# Design review: a minibinder against ribosomal protein uS8

Target, small ribosomal subunit protein uS8: MTDPVADMLTRVRNASREKRREVDMPSSKLKVEIARIFKEEGFIKEYRVLMAGSKKEILKDDRDVSGKYRVLRIFLRYGSRGEEMIGGIQRVSKPGRRIYVASNEIRRDHRMPILSTSQGIMSGFECRRKGIGGELLCRVW

Starting binder, 65 residues: GEKPISKEDFDRIADEVFGPQMALANLVLRKHSKKGITASHLEEAAKVLPKERREKLKKILKEIQ

Co-folded model of the target and the binder:
Amino acid sequence: MTDPVADMLTRVRNASREKRREVDMPSSKLKVEIARIFKEEGFIKEYRVLMAGSKKEILKDDRDVSGKYRVLRIFLRYGSRGEEMIGGIQRVSKPGRRIYVASNEIRRDHRMPILSTSQGIMSGFECRRKGIGGELLCRVW
Amino acid sequence: GEKPISKEDFDRIADEVFGPQMALANLVLRKHSKKGITASHLEEAAKVLPKERREKLKKILKEIQ
Repeated sequence: MTDPVADMLTRVRNASREKRREVDMPSSKLKVEIARIFKEEGFIKEYRVLMAGSKKEILKDDRDVSGKYRVLRIFLRYGSRGEEMIGGIQRVSKPGRRIYVASNEIRRDHRMPILSTSQGIMSGFECRRKGIGGELLCRVW
Repeated sequence: GEKPISKEDFDRIADEVFGPQMALANLVLRKHSKKGITASHLEEAAKVLPKERREKLKKILKEIQ
């Protein structure tokens, strides 16, 4: 697989459908930024970046980088009756077929777009407020 | 009963009132989409939002009524 964002989205969707408490994946700056938006908009409970090398599940950062990699841990969120907070996720722009939108092309839509812009990763709401467009990475709802 | 909110009105309310809590708006949609989403459903969900957002919701709901 050469689409790490698609891999992230699939892991999150599957974990949510299975009602898991958490899901892990290899960390990257892009994935962390997508997780940030998921948390800010209420789709996940929390996220942590962990250093590999822990003998058991822990939530604290470890900055020993000798031969280690970082893990992104996402804590899934459920409503008071156990409802999934993530109804769906759609990968939009893909390697080999990138999709770009201008700020005035970002329509009001409950399926929240997440864009990669010159000023960072942001939601469609932020993009419209700032008047900037970018690559439409995915939608979440 | 109450008249269901149109899709266009729901999308506007989700964007203008419920951001930055779009997951909450979408939960409302999934819970009530089969019978229609009413103003009451949105007002109940909005109770966790700041006063300014709740007031904006009321203004929009008056416009579409």

The site on the target combined nonpolar residues (Phe43, Met85, Met112, Phe125 and Trp141) with His110, acidic Glu41 and Glu83, and basic Arg108 and Arg128. The binder's first helix lay against target residues 108–110, a loop passed target Glu41, and the second helix ran from there toward target Glu83.

All structures were computer models, and the outcomes were predictions drawn from them, not measurements. Each design carried one replacement and was ranked against the parent, the best design up to that point.

## N26R

Arginine replaced Asn26 in the binder's second helix. The asparagine had hydrogen-bonded to the backbone of target His110 and rested against both His110 and Trp141. In the computational screen, N26R was predicted to weaken binding, and it was dropped. No reliable pose emerged, though arginine may have been too long for this spot.

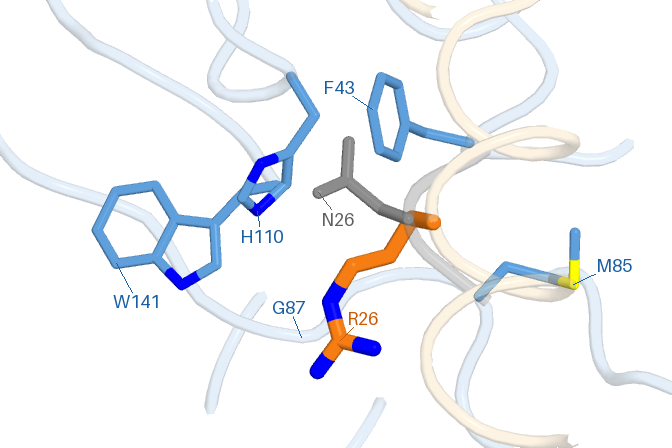
N26R near target His110 and Trp141, with the old side chain in gray, the new one in orange and target residues in blue. In every panel, a dashed line is a polar contact in that particular model; the description keeps to bonds found in a majority of the models.

## R30N

Binder Arg30, a turn further along, had hydrogen-bonded to the backbone of target Glu84 and touched target Gly87. With asparagine there, the design was predicted to bind far less tightly than the parent and was set aside. Its placement was uncertain; plausibly, the shorter side chain could not reach the target backbone.

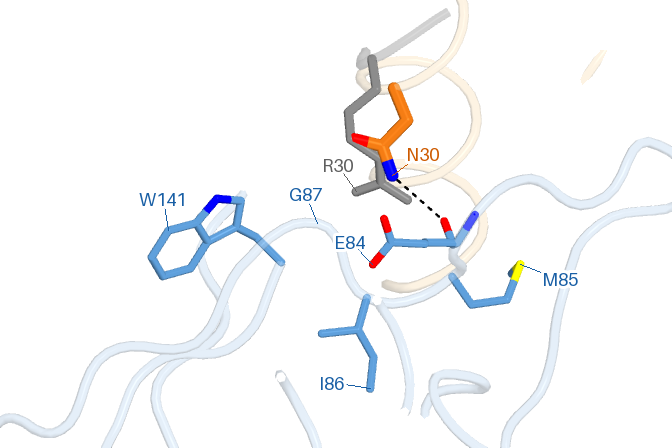
R30N with target Glu84, Gly87 and Trp141.

## R12Y

Tyrosine replaced Arg12, which lay against target Arg108 from the binder's first helix. The variant was classed as preserving predicted affinity, and the parent stayed. Tyr12 made the same contact, suggesting that an aromatic ring could stand in for arginine without adding anything.

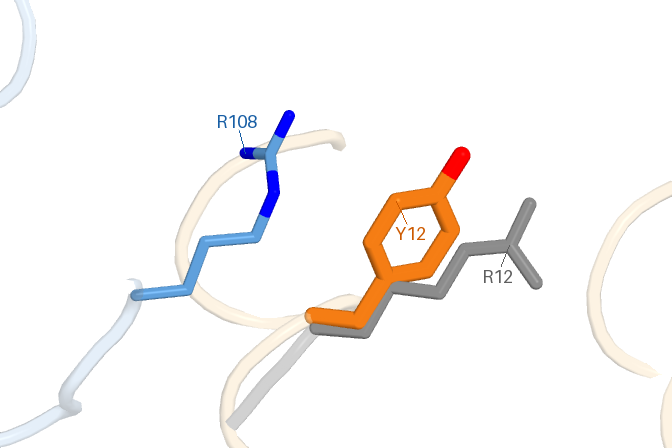
R12Y beside target Arg108.

## R30G

Glycine replaced binder Arg30, removing the side chain that had reached target Gly87 and the Glu84 backbone. The screen predicted much weaker binding, so arginine was retained. The complex could not be modeled with confidence. As with asparagine, lost reach or charge was a likely cause, and glycine may also have loosened the helix.

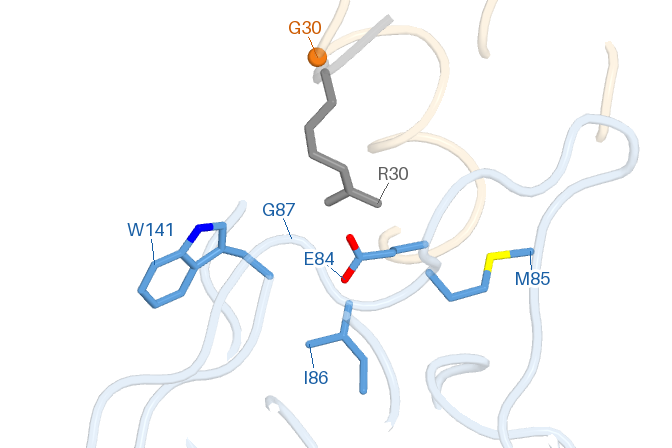
R30G with target residues Glu84 through Gly87 and Trp141.

## D15E

Asp15, in the binder's first helix, had leaned on target Arg108 and formed salt bridges with Arg108 and Arg128. The glutamate variant was predicted to bind more tightly and became the parent.

Glu15 kept the Arg128 bridge and traded Arg108 for contact with target Phe125. Elsewhere, binder Asn26 gained a hydrogen bond to target His110, while the backbone of binder Gln21 lost its bond to target Glu41. The extra methylene probably let the side chain meet the aromatic ring while still pairing its charge.

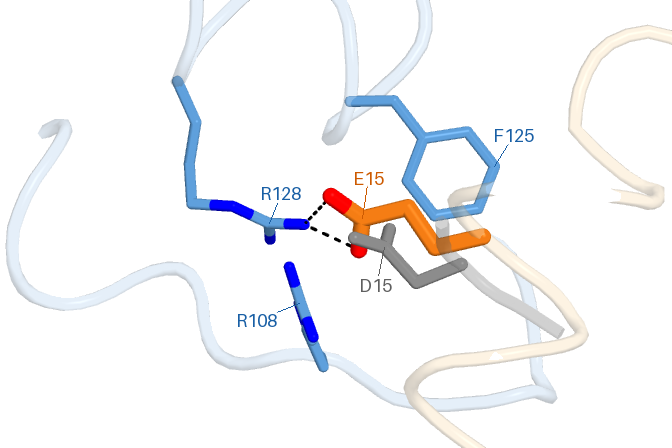
D15E among target Arg108, Phe125 and Arg128.

## A23L

Leucine replaced Ala23, near the start of the binder's second helix. Alanine had sat against target Gly42 and Phe43, with a backbone-to-backbone hydrogen bond to target Glu41. The variant was rated as sharply lowering predicted affinity and was discarded. It yielded no dependable pose, but such a close backbone approach probably left little room for leucine.

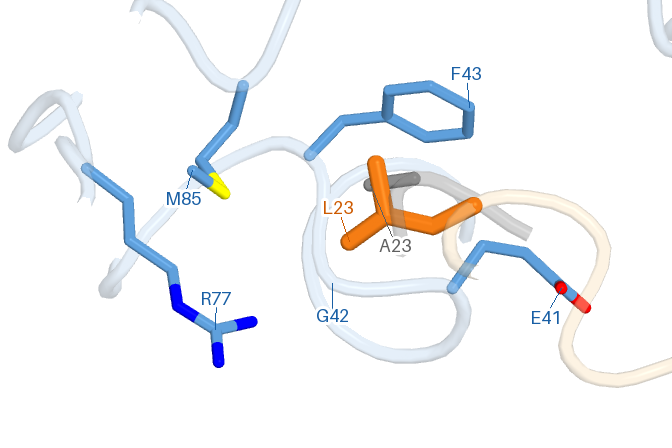
A23L with target Glu41, Gly42 and Phe43.

## R12K

Lysine replaced binder Arg12, which touched target Arg108 and held a like charge close to it. Binding was predicted to be essentially unchanged, and the parent was kept. Lys12 maintained the contact without the close approach of charges, so that repulsion had probably cost little.

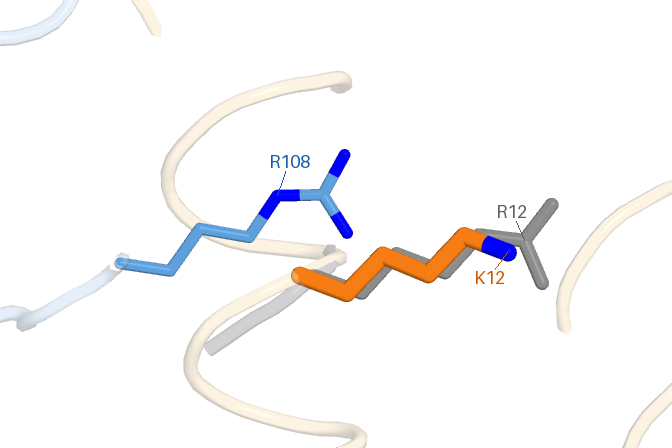
R12K beside target Arg108.

## E15R

Binder Glu15, which lay on target Phe125 and paired with target Arg128, was changed to arginine. This design was predicted to bind less tightly than the parent and was not kept.

Arg15 still touched Phe125, but lost the salt bridge and brought positive charge near target Arg108. Binder Phe10 and Arg12 lost their contacts, although binder Gln21 gained a hydrogen bond to target Arg77. The target's arginines appeared to favor an acidic partner at position 15.

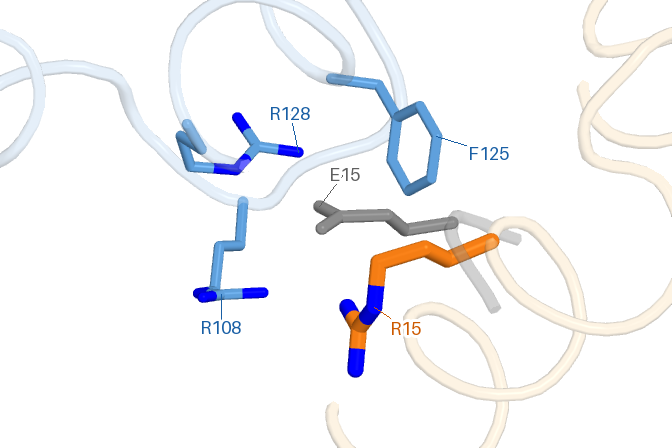
E15R among target Arg108, Phe125 and Arg128.

## N26V

Valine replaced binder Asn26, which in this parent hydrogen-bonded to the backbone and side chain of target His110 and nestled against His110 and Trp141. The variant was classed as lowering predicted affinity, so asparagine stayed. Val26 touched both residues but made no hydrogen bonds, suggesting that the amide supplied something nonpolar contact could not.

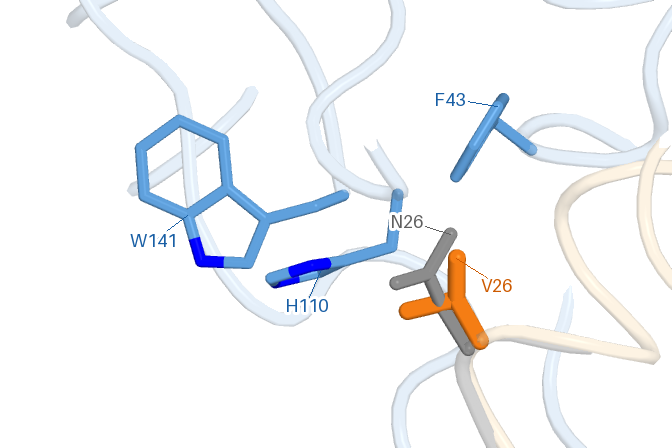
N26V with target Phe43, His110 and Trp141.

## G19S

Serine replaced Gly19, a binder loop residue that only grazed target Glu41. In the screen, G19S was predicted to strengthen binding greatly, and it joined D15E in the parent. Ser19 hydrogen-bonded to Glu41 and lay against target Phe125. A small polar side chain seemed to suit the space between these residues, and it may also have steadied the loop.

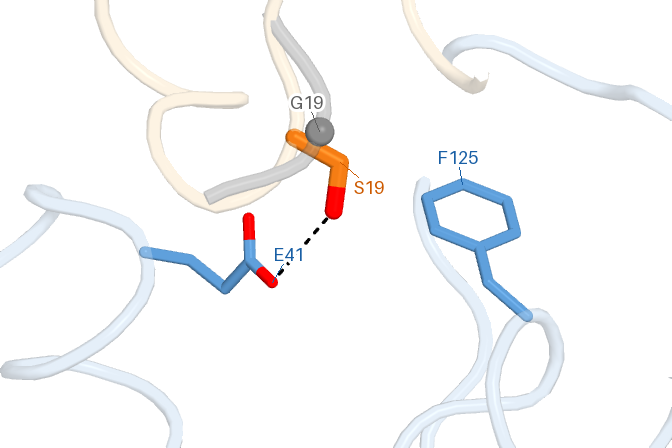
G19S with target Glu41 and Phe125.

## E15D

With Ser19 in place, binder Glu15 was returned to aspartate. The glutamate had touched target Phe125 and bridged to target Arg128. The design was predicted to bind far less tightly than the parent, which kept Glu15.

Asp15 bridged to both Arg108 and Arg128 of the target and rested on Arg108, but no longer reached Phe125. Together with the arginine result, this suggested that the position needed both length and negative charge.

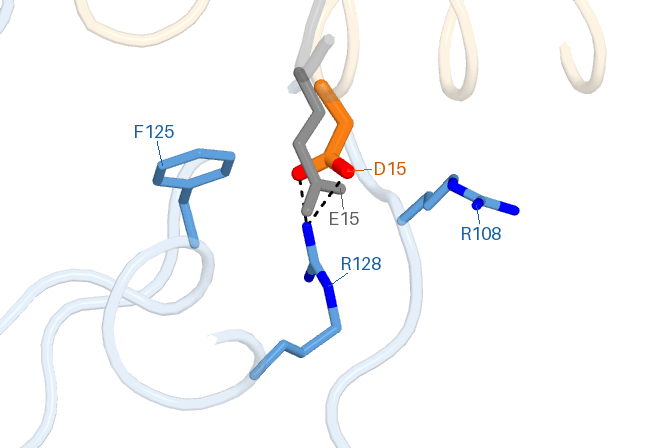
E15D among target Arg108, Phe125 and Arg128.

## A23E

Glutamate replaced binder Ala23, which fitted against target Gly42 and Phe43 and shared a backbone hydrogen bond with target Glu41. The variant was rated as greatly reducing predicted affinity and was dropped.

Glu23 merely brushed Glu41. Binder Asp11 lost its packing against target Asp109 and its bond to the His110 backbone, and binder Glu16 no longer rested on target Arg108. Added bulk, perhaps compounded by negative charge near Glu41, apparently displaced the binder.

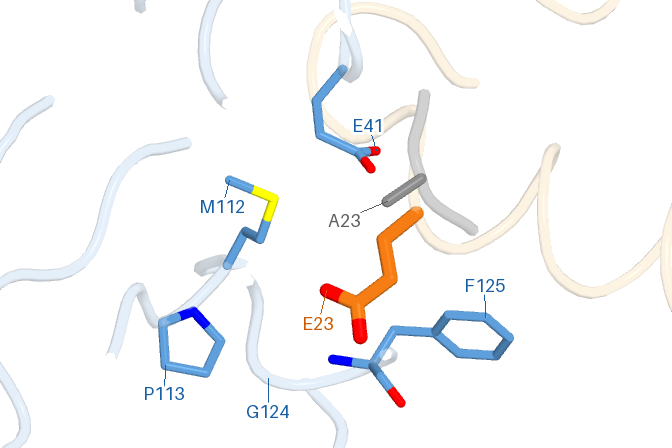
A23E, with the old binder overlaid on the new pose, alongside target Glu41, Met112 and Phe125.

## M22K

Lysine replaced Met22 in the binder's second helix. Methionine had contacted target Glu41, Phe43, His110, Met112 and Phe125, with its backbone hydrogen-bonded to Glu41. The screen predicted a large loss of binding, and the parent stood.

Lys22 kept the Glu41 and His110 contacts and bonded to the backbone of target Asp109, but left Phe43, Met112 and Phe125. Binder Phe10 and Asp11 also lost packing, while binder Gln21 gained a bond to target Arg77. The new polar contacts probably could not repay the loss of nonpolar burial.

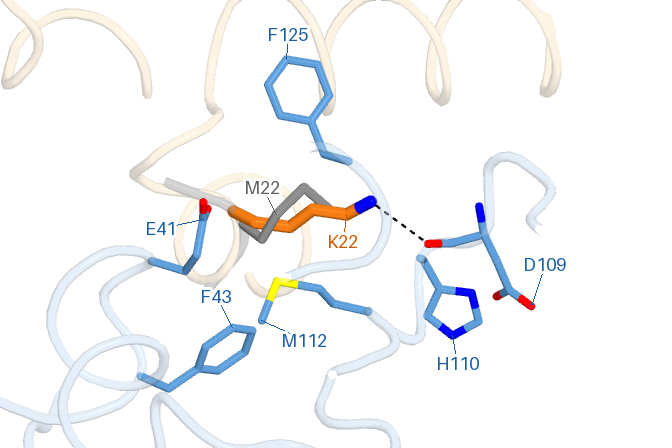
M22K with target Phe43, Asp109, His110, Met112 and Phe125.

## P20G

Pro20, in the binder's loop, had only skimmed target Glu40, Glu41 and Gly42. With glycine in its place, the design was predicted to bind more tightly and became the parent.

The Gly20 backbone hydrogen-bonded to Glu41, plausibly through the amide hydrogen that proline lacks. However, binder Ser19 lost its bond to Glu41 and its contact with target Phe125, and binder Glu16 stopped packing against target Arg108. The loop may have settled more comfortably, but the contacts alone did not explain the net gain.

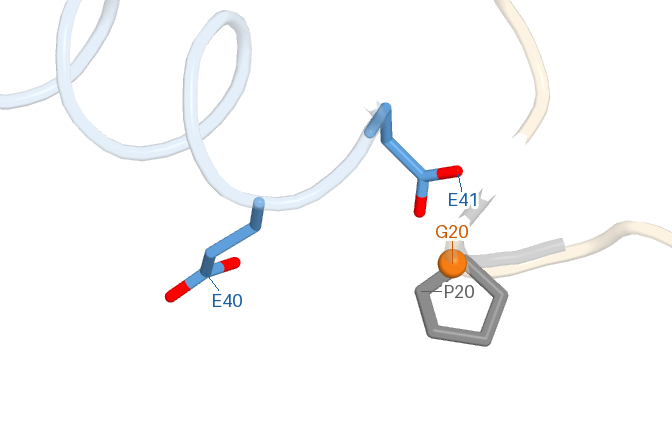
P20G beside target Glu40 and Glu41.

## G20R

Arginine replaced binder Gly20, whose contact was the backbone hydrogen bond to target Glu41. The variant was classed as lowering predicted affinity, so glycine remained. Arg20 kept that bond and added a salt bridge to Glu41, leaving the result unexplained by contacts. The loop may have preferred a shape that glycine adopts more easily.

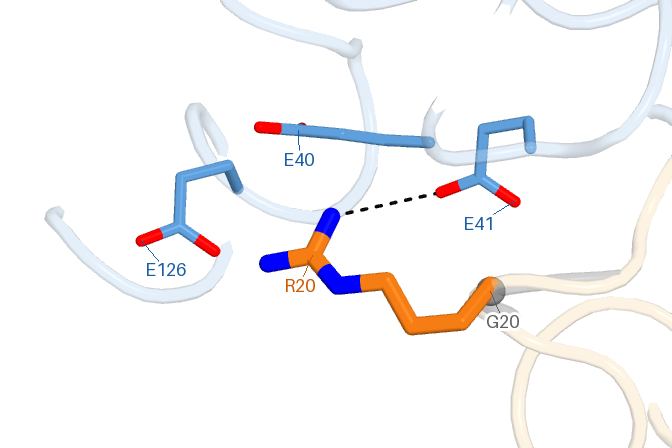
G20R with target Glu40, Glu41 and Glu126.

## A23M

Methionine replaced binder Ala23 at its contact with target Gly42, Phe43 and the Glu41 backbone. A23M was predicted to weaken binding severely and was not carried forward.

Met23 preserved those contacts and reached target Met85, but binder Asn26 lost its packing against target His110, as did binder Leu27 against target Glu83. As with leucine and glutamate, a larger side chain probably kept the helix from seating properly.

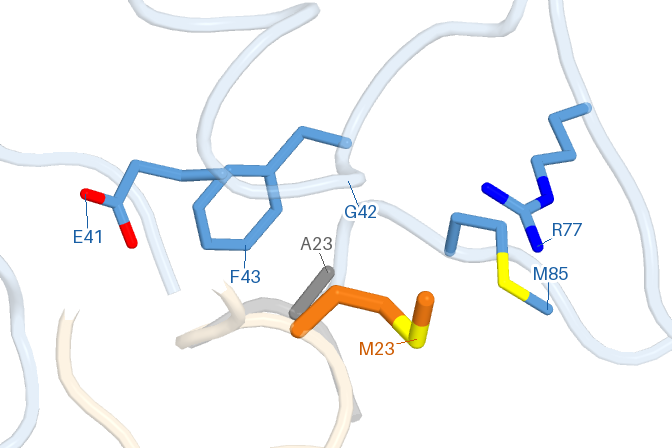
A23M with target Glu41, Gly42, Phe43 and Met85.

## R12Y on the D15E+G19S+P20G parent

Binder Arg12, still lying against target Arg108, was again changed to tyrosine. The design was predicted to bind about as tightly as the parent, which was retained. Tyr12 touched Arg108 as before, consistent with a tolerant position.

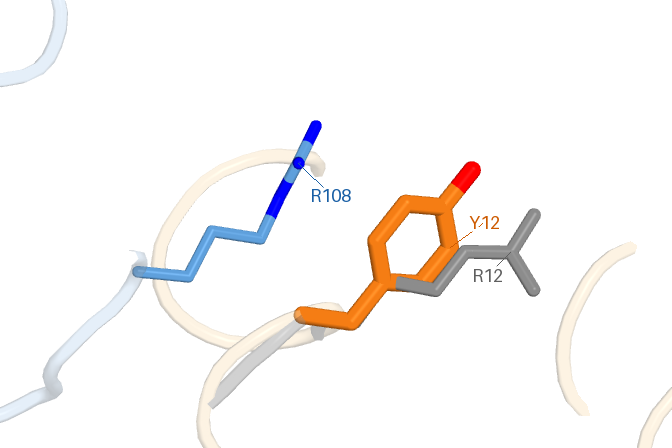
R12Y next to target Arg108.

## L27E

Glutamate replaced Leu27, which rested on target Glu83 and Met85 from the binder's second helix. The variant was rated as reducing predicted affinity and was set aside.

Glu27 still touched Met85 but put negative charge near Glu83, which lost its contact and salt bridge with binder Lys31. Binder Asn26 also lost packing against target His110, while binder Arg30 gained a bond to the Met85 backbone. Repulsion between the acids was the likely cause.

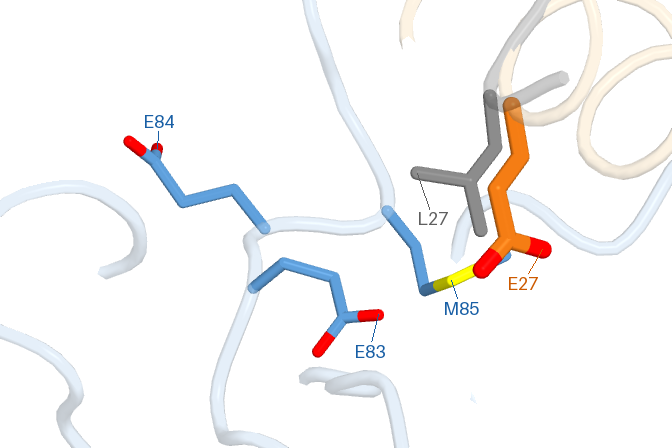
L27E with target Glu83, Glu84 and Met85.

## D15E+G19S+P20G

The best design in the series carried D15E+G19S+P20G. It was predicted to bind far more tightly than the starting binder, and its interface was modeled with confidence.

Final binder: GEKPISKEDFDRIAEEVFSGQMALANLVLRKHSKKGITASHLEEAAKVLPKERREKLKKILKEIQ

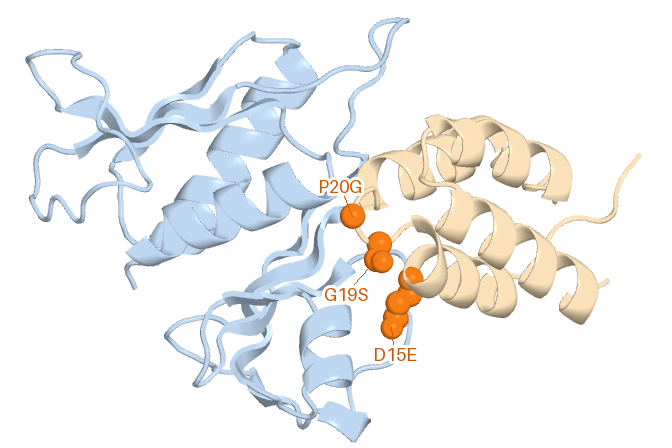
The final complex, with the target in pale blue, the binder in pale orange and the side chains changed by D15E+G19S+P20G as orange spheres.

## What the predictions favored against uS8

The binder's second helix carried much of the interface. The predictions favored nonpolar Met22 against target Phe43 and Met112, and small Ala23 against target Gly42 and Phe43. They also favored the hydrogen-bonding amide of Asn26 at target His110, uncharged Leu27 over target Glu83 and Met85, and long Arg30 reaching the target backbone at Glu84 and Trp141.

In the first helix, binder position 15 did best with glutamate, which could both touch target Phe125 and pair with target Arg128. Position 12 accepted arginine, lysine or tyrosine about equally. In the binder's loop, the preferred residues were Ser19 and Gly20. The backbone from Gly20 through Ala23 hydrogen-bonded to target Glu41, while the role of serine in the final complex remained unclear.

The largest predicted penalties came from enlarging binder Ala23, shortening Arg30, putting lysine at 22, or returning Glu15 to aspartate. The predictions also argued against arginine at 15, 20 or 26, valine at 26, and an acid at 27. An added salt bridge or hydrogen bond was a poor guide by itself: Asp15, Arg20 and Lys22 each made one, and each lowered predicted affinity.